Designing a minibinder for maleylpyruvate isomerase

The target is maleylpyruvate isomerase from Actinomycetes.

Target sequence: MTGAGADAVSGWLTAGEQRCRELVDQLTDADAAAPSRLPGWTRAHLVTHLARNADALVNLLTWARTGVVTPMYASAAKRGADIDAGAGRGASELRADLAGAAGRLAHAVRAMPDDAWSATVRTGQGREVPADQVLWLRVREVWVHQADLDLGGTLADLPGPLTDALLDEVTATFTGRGTGPAVELRAIDRPRVWRTGTGSVPTSGTGSVPTAGMGSVATAGTAGSGDTAPVRPVELSGAGWQLLGWLIGRVPADRLTVRPAGAVVAPPPPWI

Starting binder: MTFLERILRSPEGRLAAARELERRFAAFDAGGEDAEDLRRYLEELSRAAPARDDPEFEKQLRRFEYAVNYD

Modelled complex:
Amino acid sequence: MTGAGADAVSGWLTAGEQRCRELVDQLTDADAAAPSRLPGWTRAHLVTHLARNADALVNLLTWARTGVVTPMYASAAKRGADIDAGAGRGASELRADLAGAAGRLAHAVRAMPDDAWSATVRTGQGREVPADQVLWLRVREVWVHQADLDLGGTLADLPGPLTDALLDEVTATFTGRGTGPAVELRAIDRPRVWRTGTGSVPTSGTGSVPTAGMGSVATAGTAGSGDTAPVRPVELSGAGWQLLGWLIGRVPADRLTVRPAGAVVAPPPPWI
Amino acid sequence: MTFLERILRSPEGRLAAARELERRFAAFDAGGEDAEDLRRYLEELSRAAPARDDPEFEKQLRRFEYAVNYD
Repeated sequence: MTGAGADAVSGWLTAGEQRCRELVDQLTDADAAAPSRLPGWTRAHLVTHLARNADALVNLLTWARTGVVTPMYASAAKRGADIDAGAGRGASELRADLAGAAGRLAHAVRAMPDDAWSATVRTGQGREVPADQVLWLRVREVWVHQADLDLGGTLADLPGPLTDALLDEVTATFTGRGTGPAVELRAIDRPRVWRTGTGSVPTSGTGSVPTAGMGSVATAGTAGSGDTAPVRPVELSGAGWQLLGWLIGRVPADRLTVRPAGAVVAPPPPWI
Repeated sequence: MTFLERILRSPEGRLAAARELERRFAAFDAGGEDAEDLRRYLEELSRAAPARDDPEFEKQLRRFEYAVNYD
């Protein structure tokens, strides 16, 4: 769950929806049929997904408003089939579909009673969240996928605070799943560091030193303590957007500074 | 060679894996399958699938990978 304030999330949503529509407004039929940056998806698949995702989020807001369960998607199979079915369309139909779906979501947001935003709904990934998280889910969709469209958008276009909120969420997600390489991500454009991957719980709790009895369960202590333990994770340094890009599989590690030099870093697991 | 790697080398094995995937996703949609267990199964299938051209199987894997990892 994001820590971003409601005003920030609303502003990011409005800007991201506009960004995607501006990119898609210039889409040609040939561009629509060509690959996006998402493996196996053309731009037509991705625009169709963005439209179906908007309608899926309307289902969650309807659930929150009415108390009647209306899941994001009828099934995982139906989600994929609907995206495939829409992907054969030309640019004009894709634009109209996206605009209509985004408009329906905007209408549903405006129609929400204030007290419905705290109602519990279930995301497509099975997490129970308050309905106000629908806005954050759409912010992720529009801002990450504006880069995936490969129509001139990039992750560098994200507002810096949004980039940081995504880094917070994705590092927490991978740590909570116990997946991904253990790395430290150091921003060079602001004083922020993130840690993620297997065993990446900030080592504050492992500050135990063998001299105080810590670290030397397996290592020297203590006086020194942990000096012989596996040392620091690999550090990746770059601009915040580059760190996010690597973490979500969109920027290769060779665009980052790796320490120690020459260290090999496994790619992170899939995320949006 | 793992069991999955052996199964996935043949079209029949890939069809059987695709049917099992459909079954597990139906259970997931109904709330009877744990999302983390399903993610692990998909990762195992992806790792075990040969770098071979079975476009329909790869499309199905990707569809489900997208469904369980992305909204």

Every structure here is computed, and every verdict on binding is a prediction drawn from those structures, not a measurement.

1. Q: Is F28L/D29M predicted to weaken the interaction between the starting binder and the target? A: No, the modelled interaction tightens. In the binder's second helix, L28 rests against target Q125, as the phenylalanine did. M29 gives up the aspartate's hydrogen bond to the target's A76 backbone, but lies against Y73 and S75 and bonds to R122 through its own backbone. A flexible, nonpolar side chain may suit this patch, although the two replacements cannot be judged separately. This mutant becomes the incumbent, the design that the next mutant is built on and compared with.

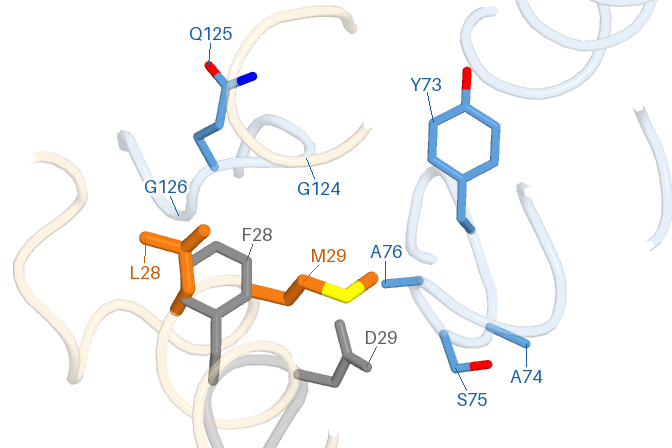
F28L/D29M beside target Y73, S75, A76 and Q125, with old side chains gray, new ones orange and target residues blue. Throughout, dashed lines are the polar contacts of just the one model drawn; the text goes by what most predictions agree on, which may be fewer bonds.

2. Q: After V68H/N69S, is the binder expected to hold the target more or less avidly? A: Far less avidly, it seems, and no reliable binding pose emerges. Both positions end the binder's fourth helix, where V68 makes a backbone hydrogen bond to target Q125 and N69 grazes Q125, P270 and I272. Histidine may fit poorly, or serine may be too small, but without a pose these remain guesses. The incumbent stays.

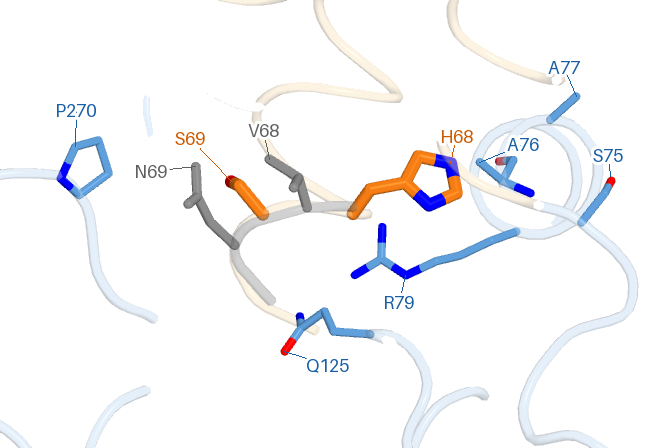
V68H/N69S laid onto the earlier design's pose, near target R79, Q125 and P270.

3. Q: Should we expect G31T/D71Q to boost binding? A: No, expect a decline. In a binder loop, T31 only brushes target R122, as the glycine did. At the binder's C-terminus, Q71 adds hydrogen bonds to target G124, Q125 and E141 but lacks the aspartate's salt bridge with R140. The missing charge may outweigh the new bonds, or the loop may need glycine's flexibility. Neither replacement is kept.

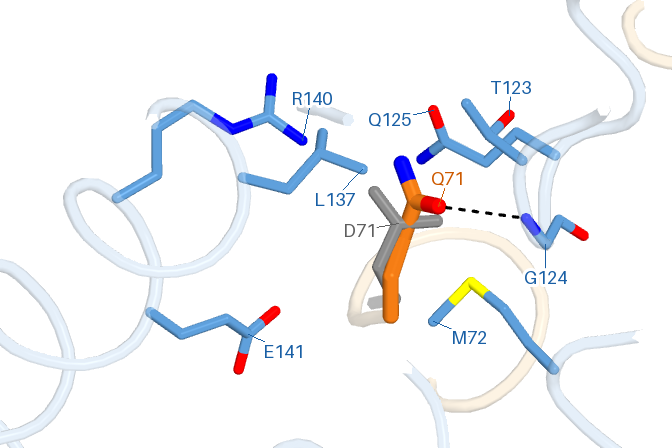
D71Q among target G124, Q125, R140 and E141.

4. Q: As we decide what to keep, should E22L/F25L be predicted to bind worse than the incumbent? A: Yes, worse. In the binder's second helix, E22 hydrogen-bonds to target S75, whereas L22 can only lean on A77. L25 still meets target A76, but binder F64 loses its contact there. Losing a polar anchor and shrinking an aromatic side chain could each contribute. We set this mutant aside.

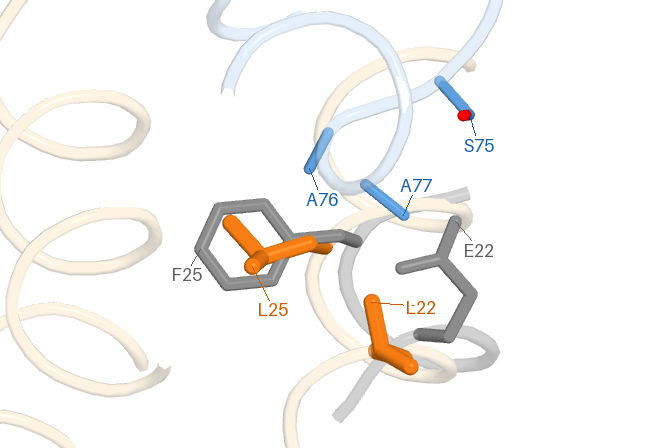
E22L/F25L facing target S75, A76 and A77.

5. Q: Is the A30F/R39K mutant predicted to be the better binder? A: No, it is predicted to be worse. Binder A30 just skims target R122, while the larger F30 reaches V69 and P71. K39, in the third helix, leaves a positive charge near target R177, as before. Meanwhile binder M29, R62 and Y70 lose touch with target S75, G40 and L38, respectively. Other contacts form, so the cause is unclear, though the new ring may shift how the binder sits. The incumbent stands.

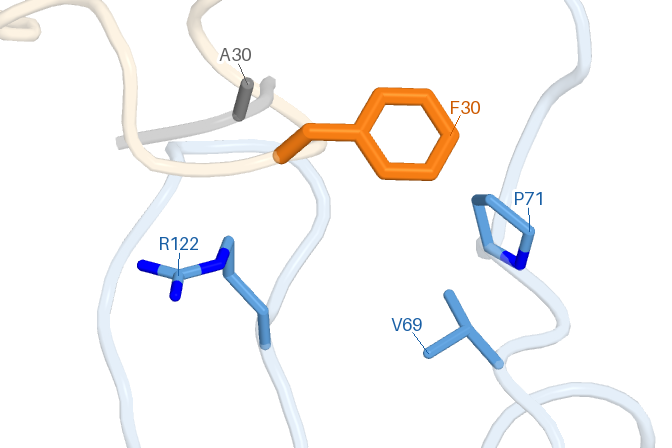
A30F near target V69, P71 and R122.

6. Q: Does R62M/D71N leave the target bound more firmly in the model than the incumbent does? A: No, much less firmly, and the binder cannot be placed with confidence. In the incumbent's fourth helix, R62 lies along target P39 and G40 and hydrogen-bonds to the P39 backbone, a bond methionine's side chain cannot donate. N71 removes the side-chain charge that pairs with target R140. Either loss could matter, and both replacements are dropped.

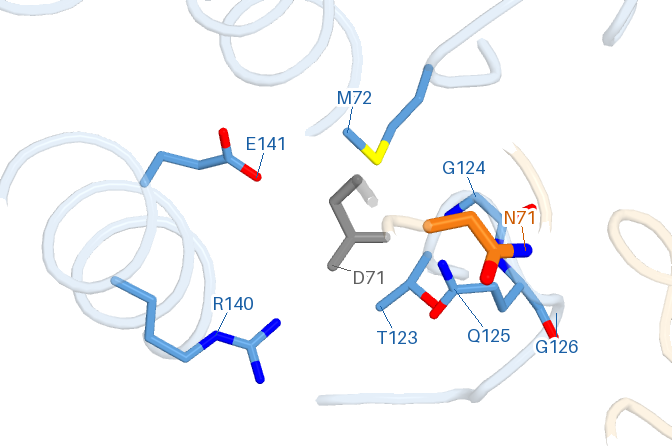
D71N laid onto the earlier design's pose, near target Q125, R140 and E141.

7. Q: Is E22M/F25Y predicted to weaken the interaction? A: Yes, severely, leaving no trustworthy pose. Methionine cannot reproduce binder E22's hydrogen bond to target S75, and tyrosine adds a hydroxyl to the ring that sits against target A76. As in mutant 4, a nonpolar residue at 22 arrives together with the loss of F25, so we cannot divide the blame. The incumbent is unchanged.

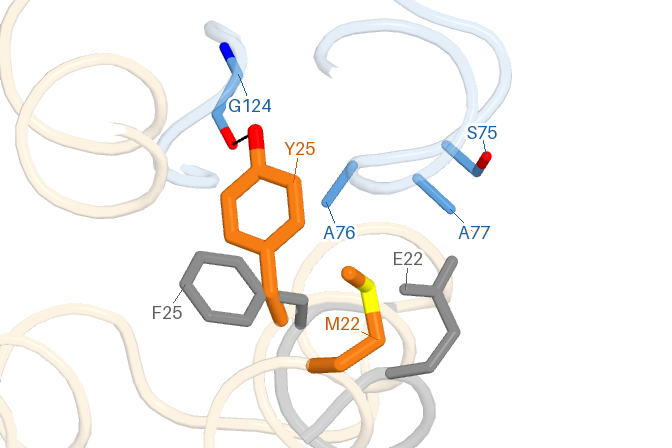
E22M/F25Y beside target S75, A76 and A77.

8. Q: After R62Y/Y66F, is the binder expected to engage the target more or less avidly? A: Much less avidly, it seems, with no dependable placement. Binder R62 and Y66, a helical turn apart, both hydrogen-bond to the backbone of target P39, and Y66 also rests on W41. Phenylalanine lacks the hydroxyl, and tyrosine at 62 has neither arginine's charge nor its flexibility. The pair plausibly undoes the hold on this target loop, and it is not carried forward.

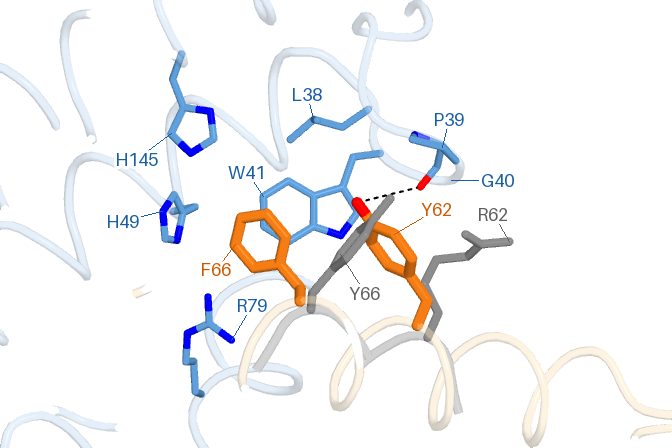
R62Y/Y66F by target P39, G40 and W41.

9. Q: Should we expect R62W/D71N to boost binding? A: No, expect a steep decline, again without a credible pose. A bulky, rigid ring replaces the binder arginine that bonds to target P39, and the acid facing target R140 is neutralized. Every mutant lacking R62 has fared very badly in the predictions, which suggests it matters, but each carries a second replacement. We keep the incumbent.

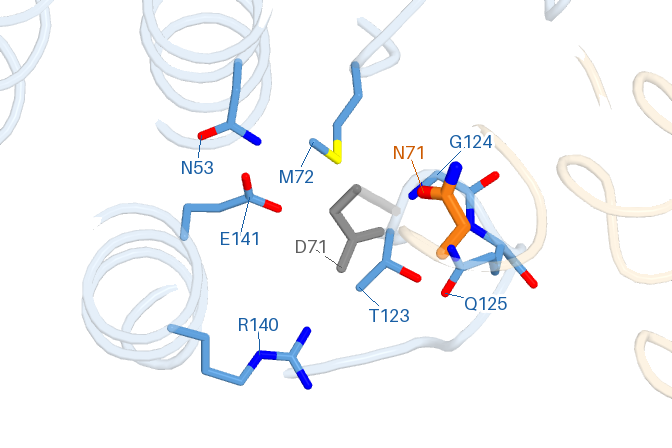
D71N laid onto the earlier design's pose, near target N53, R140 and E141.

10. Q: In choosing what to keep, should we predict E22D/R63N to bind worse than the incumbent? A: No, it should bind better. Binder D22 trades the glutamate's bond to target S75 for one to the A77 backbone. In the fourth helix, N63 stays against target G80 and replaces arginine's salt bridge to D84 with a hydrogen bond, while binder K59 settles against D84. Short polar side chains may fit this target helix more closely, even at the price of a charge pair. Both replacements enter the incumbent.

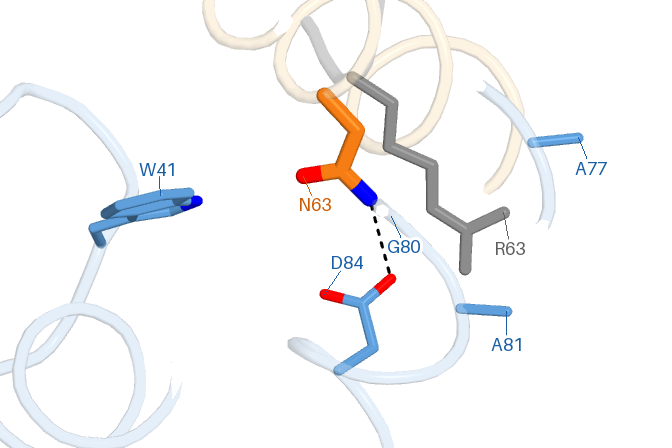
R63N next to target W41, G80 and D84.

11. Q: Is the K59R/V68I mutant predicted to be the better binder? A: Yes, it is predicted to be better. Binder R59 lies against target D84, as the lysine did, and keeps the complementary charge. I68 only lightly meets target Q125 and I272, and the backbone bond to Q125 passes from binder position 68 to A67. Binder D22 gains a bond to the target's A76 backbone, and binder R39 reaches P270. The gain may come from a subtle reseating, since the replaced residues' own contacts explain little. This is the new incumbent.

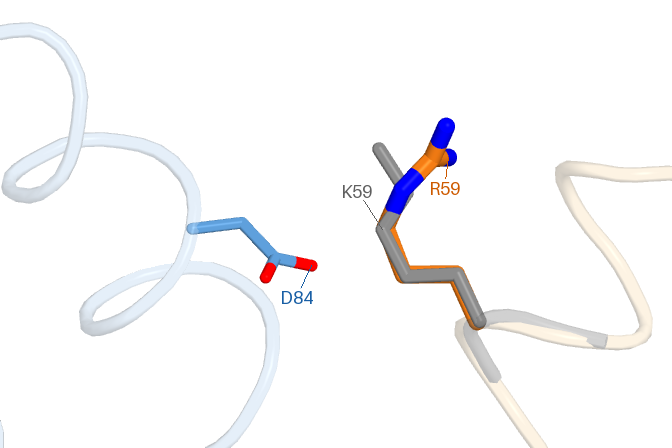
K59R beside target D84.

12. Q: Does N69K/Y70F leave the target bound more firmly in the model than the incumbent does? A: Yes, more firmly. Binder K69 extends the asparagine's contact with target P270 to I272. In the binder's tail, F70 gives up the tyrosine's hydrogen bond to target R250, but its ring now touches W41, H49 and I272 as well as L38 and H145, and its backbone bonds to R79. Binder N63 also gains hydrogen bonds to target W41 and the G80 backbone. Shedding the hydroxyl may let the ring nestle better among these largely nonpolar and aromatic neighbors, though lysine may share the credit. Both replacements are kept.

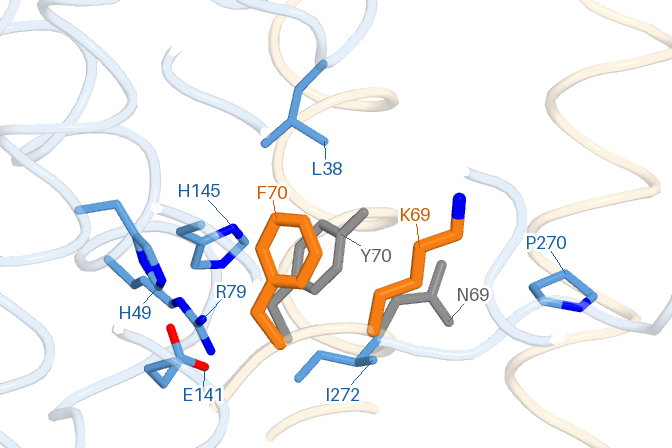
N69K/Y70F among target L38, H49, H145, P270 and I272.

13. Q: Is R39H/D71E predicted to weaken the interaction? A: No, the modelled interaction is essentially unaffected. Binder H39 removes the like-charge pairing with target R177 and touches P270 and I272. E71 preserves the salt bridge with target R140 and reaches L137 and the G124 backbone. These seemingly helpful changes bring no net gain, for reasons the contacts do not reveal. The incumbent remains.

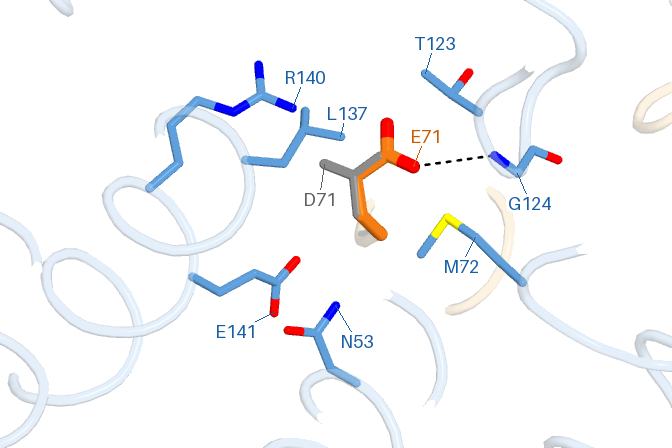
D71E near target G124, L137 and R140.

14. Q: After A26D/D71E, is the binder expected to hold the target more or less avidly? A: Apparently neither, as predicted binding looks unchanged. Binder A26 has no consistent partner, whereas D26 touches target S75 and bonds to the A76 backbone. However, binder D22 loses its bonds to A76 and A77, so one anchor may simply displace another. E71 now hydrogen-bonds to target T123, G124 and Q125 without the R140 salt bridge, which suggests that this particular pairing can be compensated. The incumbent is retained.

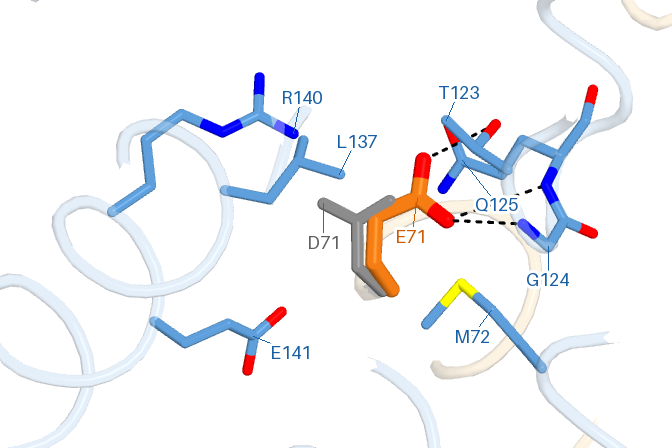
D71E among target T123, G124, Q125 and R140.

The best design overall is mutant 12, carrying E22D/F28L/D29M/K59R/R63N/V68I/N69K/Y70F. It is predicted to bind far better than the starting binder, with a confidently modelled interface.

Final binder: MTFLERILRSPEGRLAAARELDRRFAALMAGGEDAEDLRRYLEELSRAAPARDDPEFERQLRNFEYAIKFD

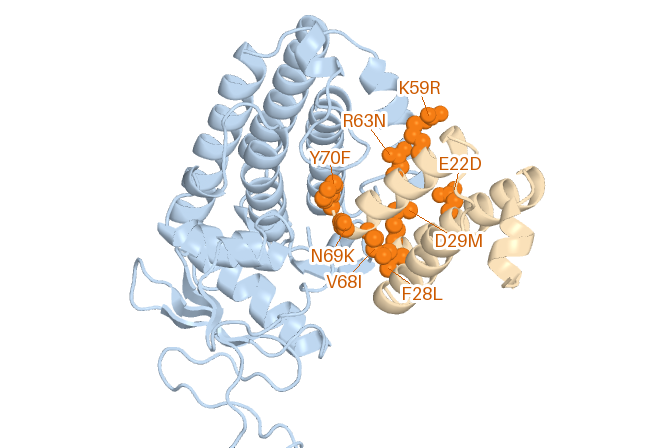
The final complex, with the target pale blue, the binder pale orange and side chains that differ from the start shown as orange spheres.

What does this target want? Because replacements came in pairs, each preference is an inference. On the binder's second helix, the predictions favor a short acid at 22 for the target's A76 and A77 backbone, phenylalanine at 25 against A76, and nonpolar side chains at 28 and 29 against Q125 and S75. On the third helix, binder E36 pairs with target R177, although it was never varied.

On the fourth helix, they favor arginine at 59 and a small polar residue at 63 facing target D84, R62 and Y66 holding the target loop around P39, and isoleucine and lysine at 68 and 69 near I272. In the tail, they favor phenylalanine at 70 among target L38, W41, H49 and H145, and an acid at 71 near R140, where aspartate and glutamate both serve.

The predictions discourage neutral amides at binder position 71, replacing R62, pairing a nonpolar residue at 22 with a change to F25, and the V68H/N69S combination. New contacts, like those of F30 or D26, need not improve predicted binding when established ones are lost.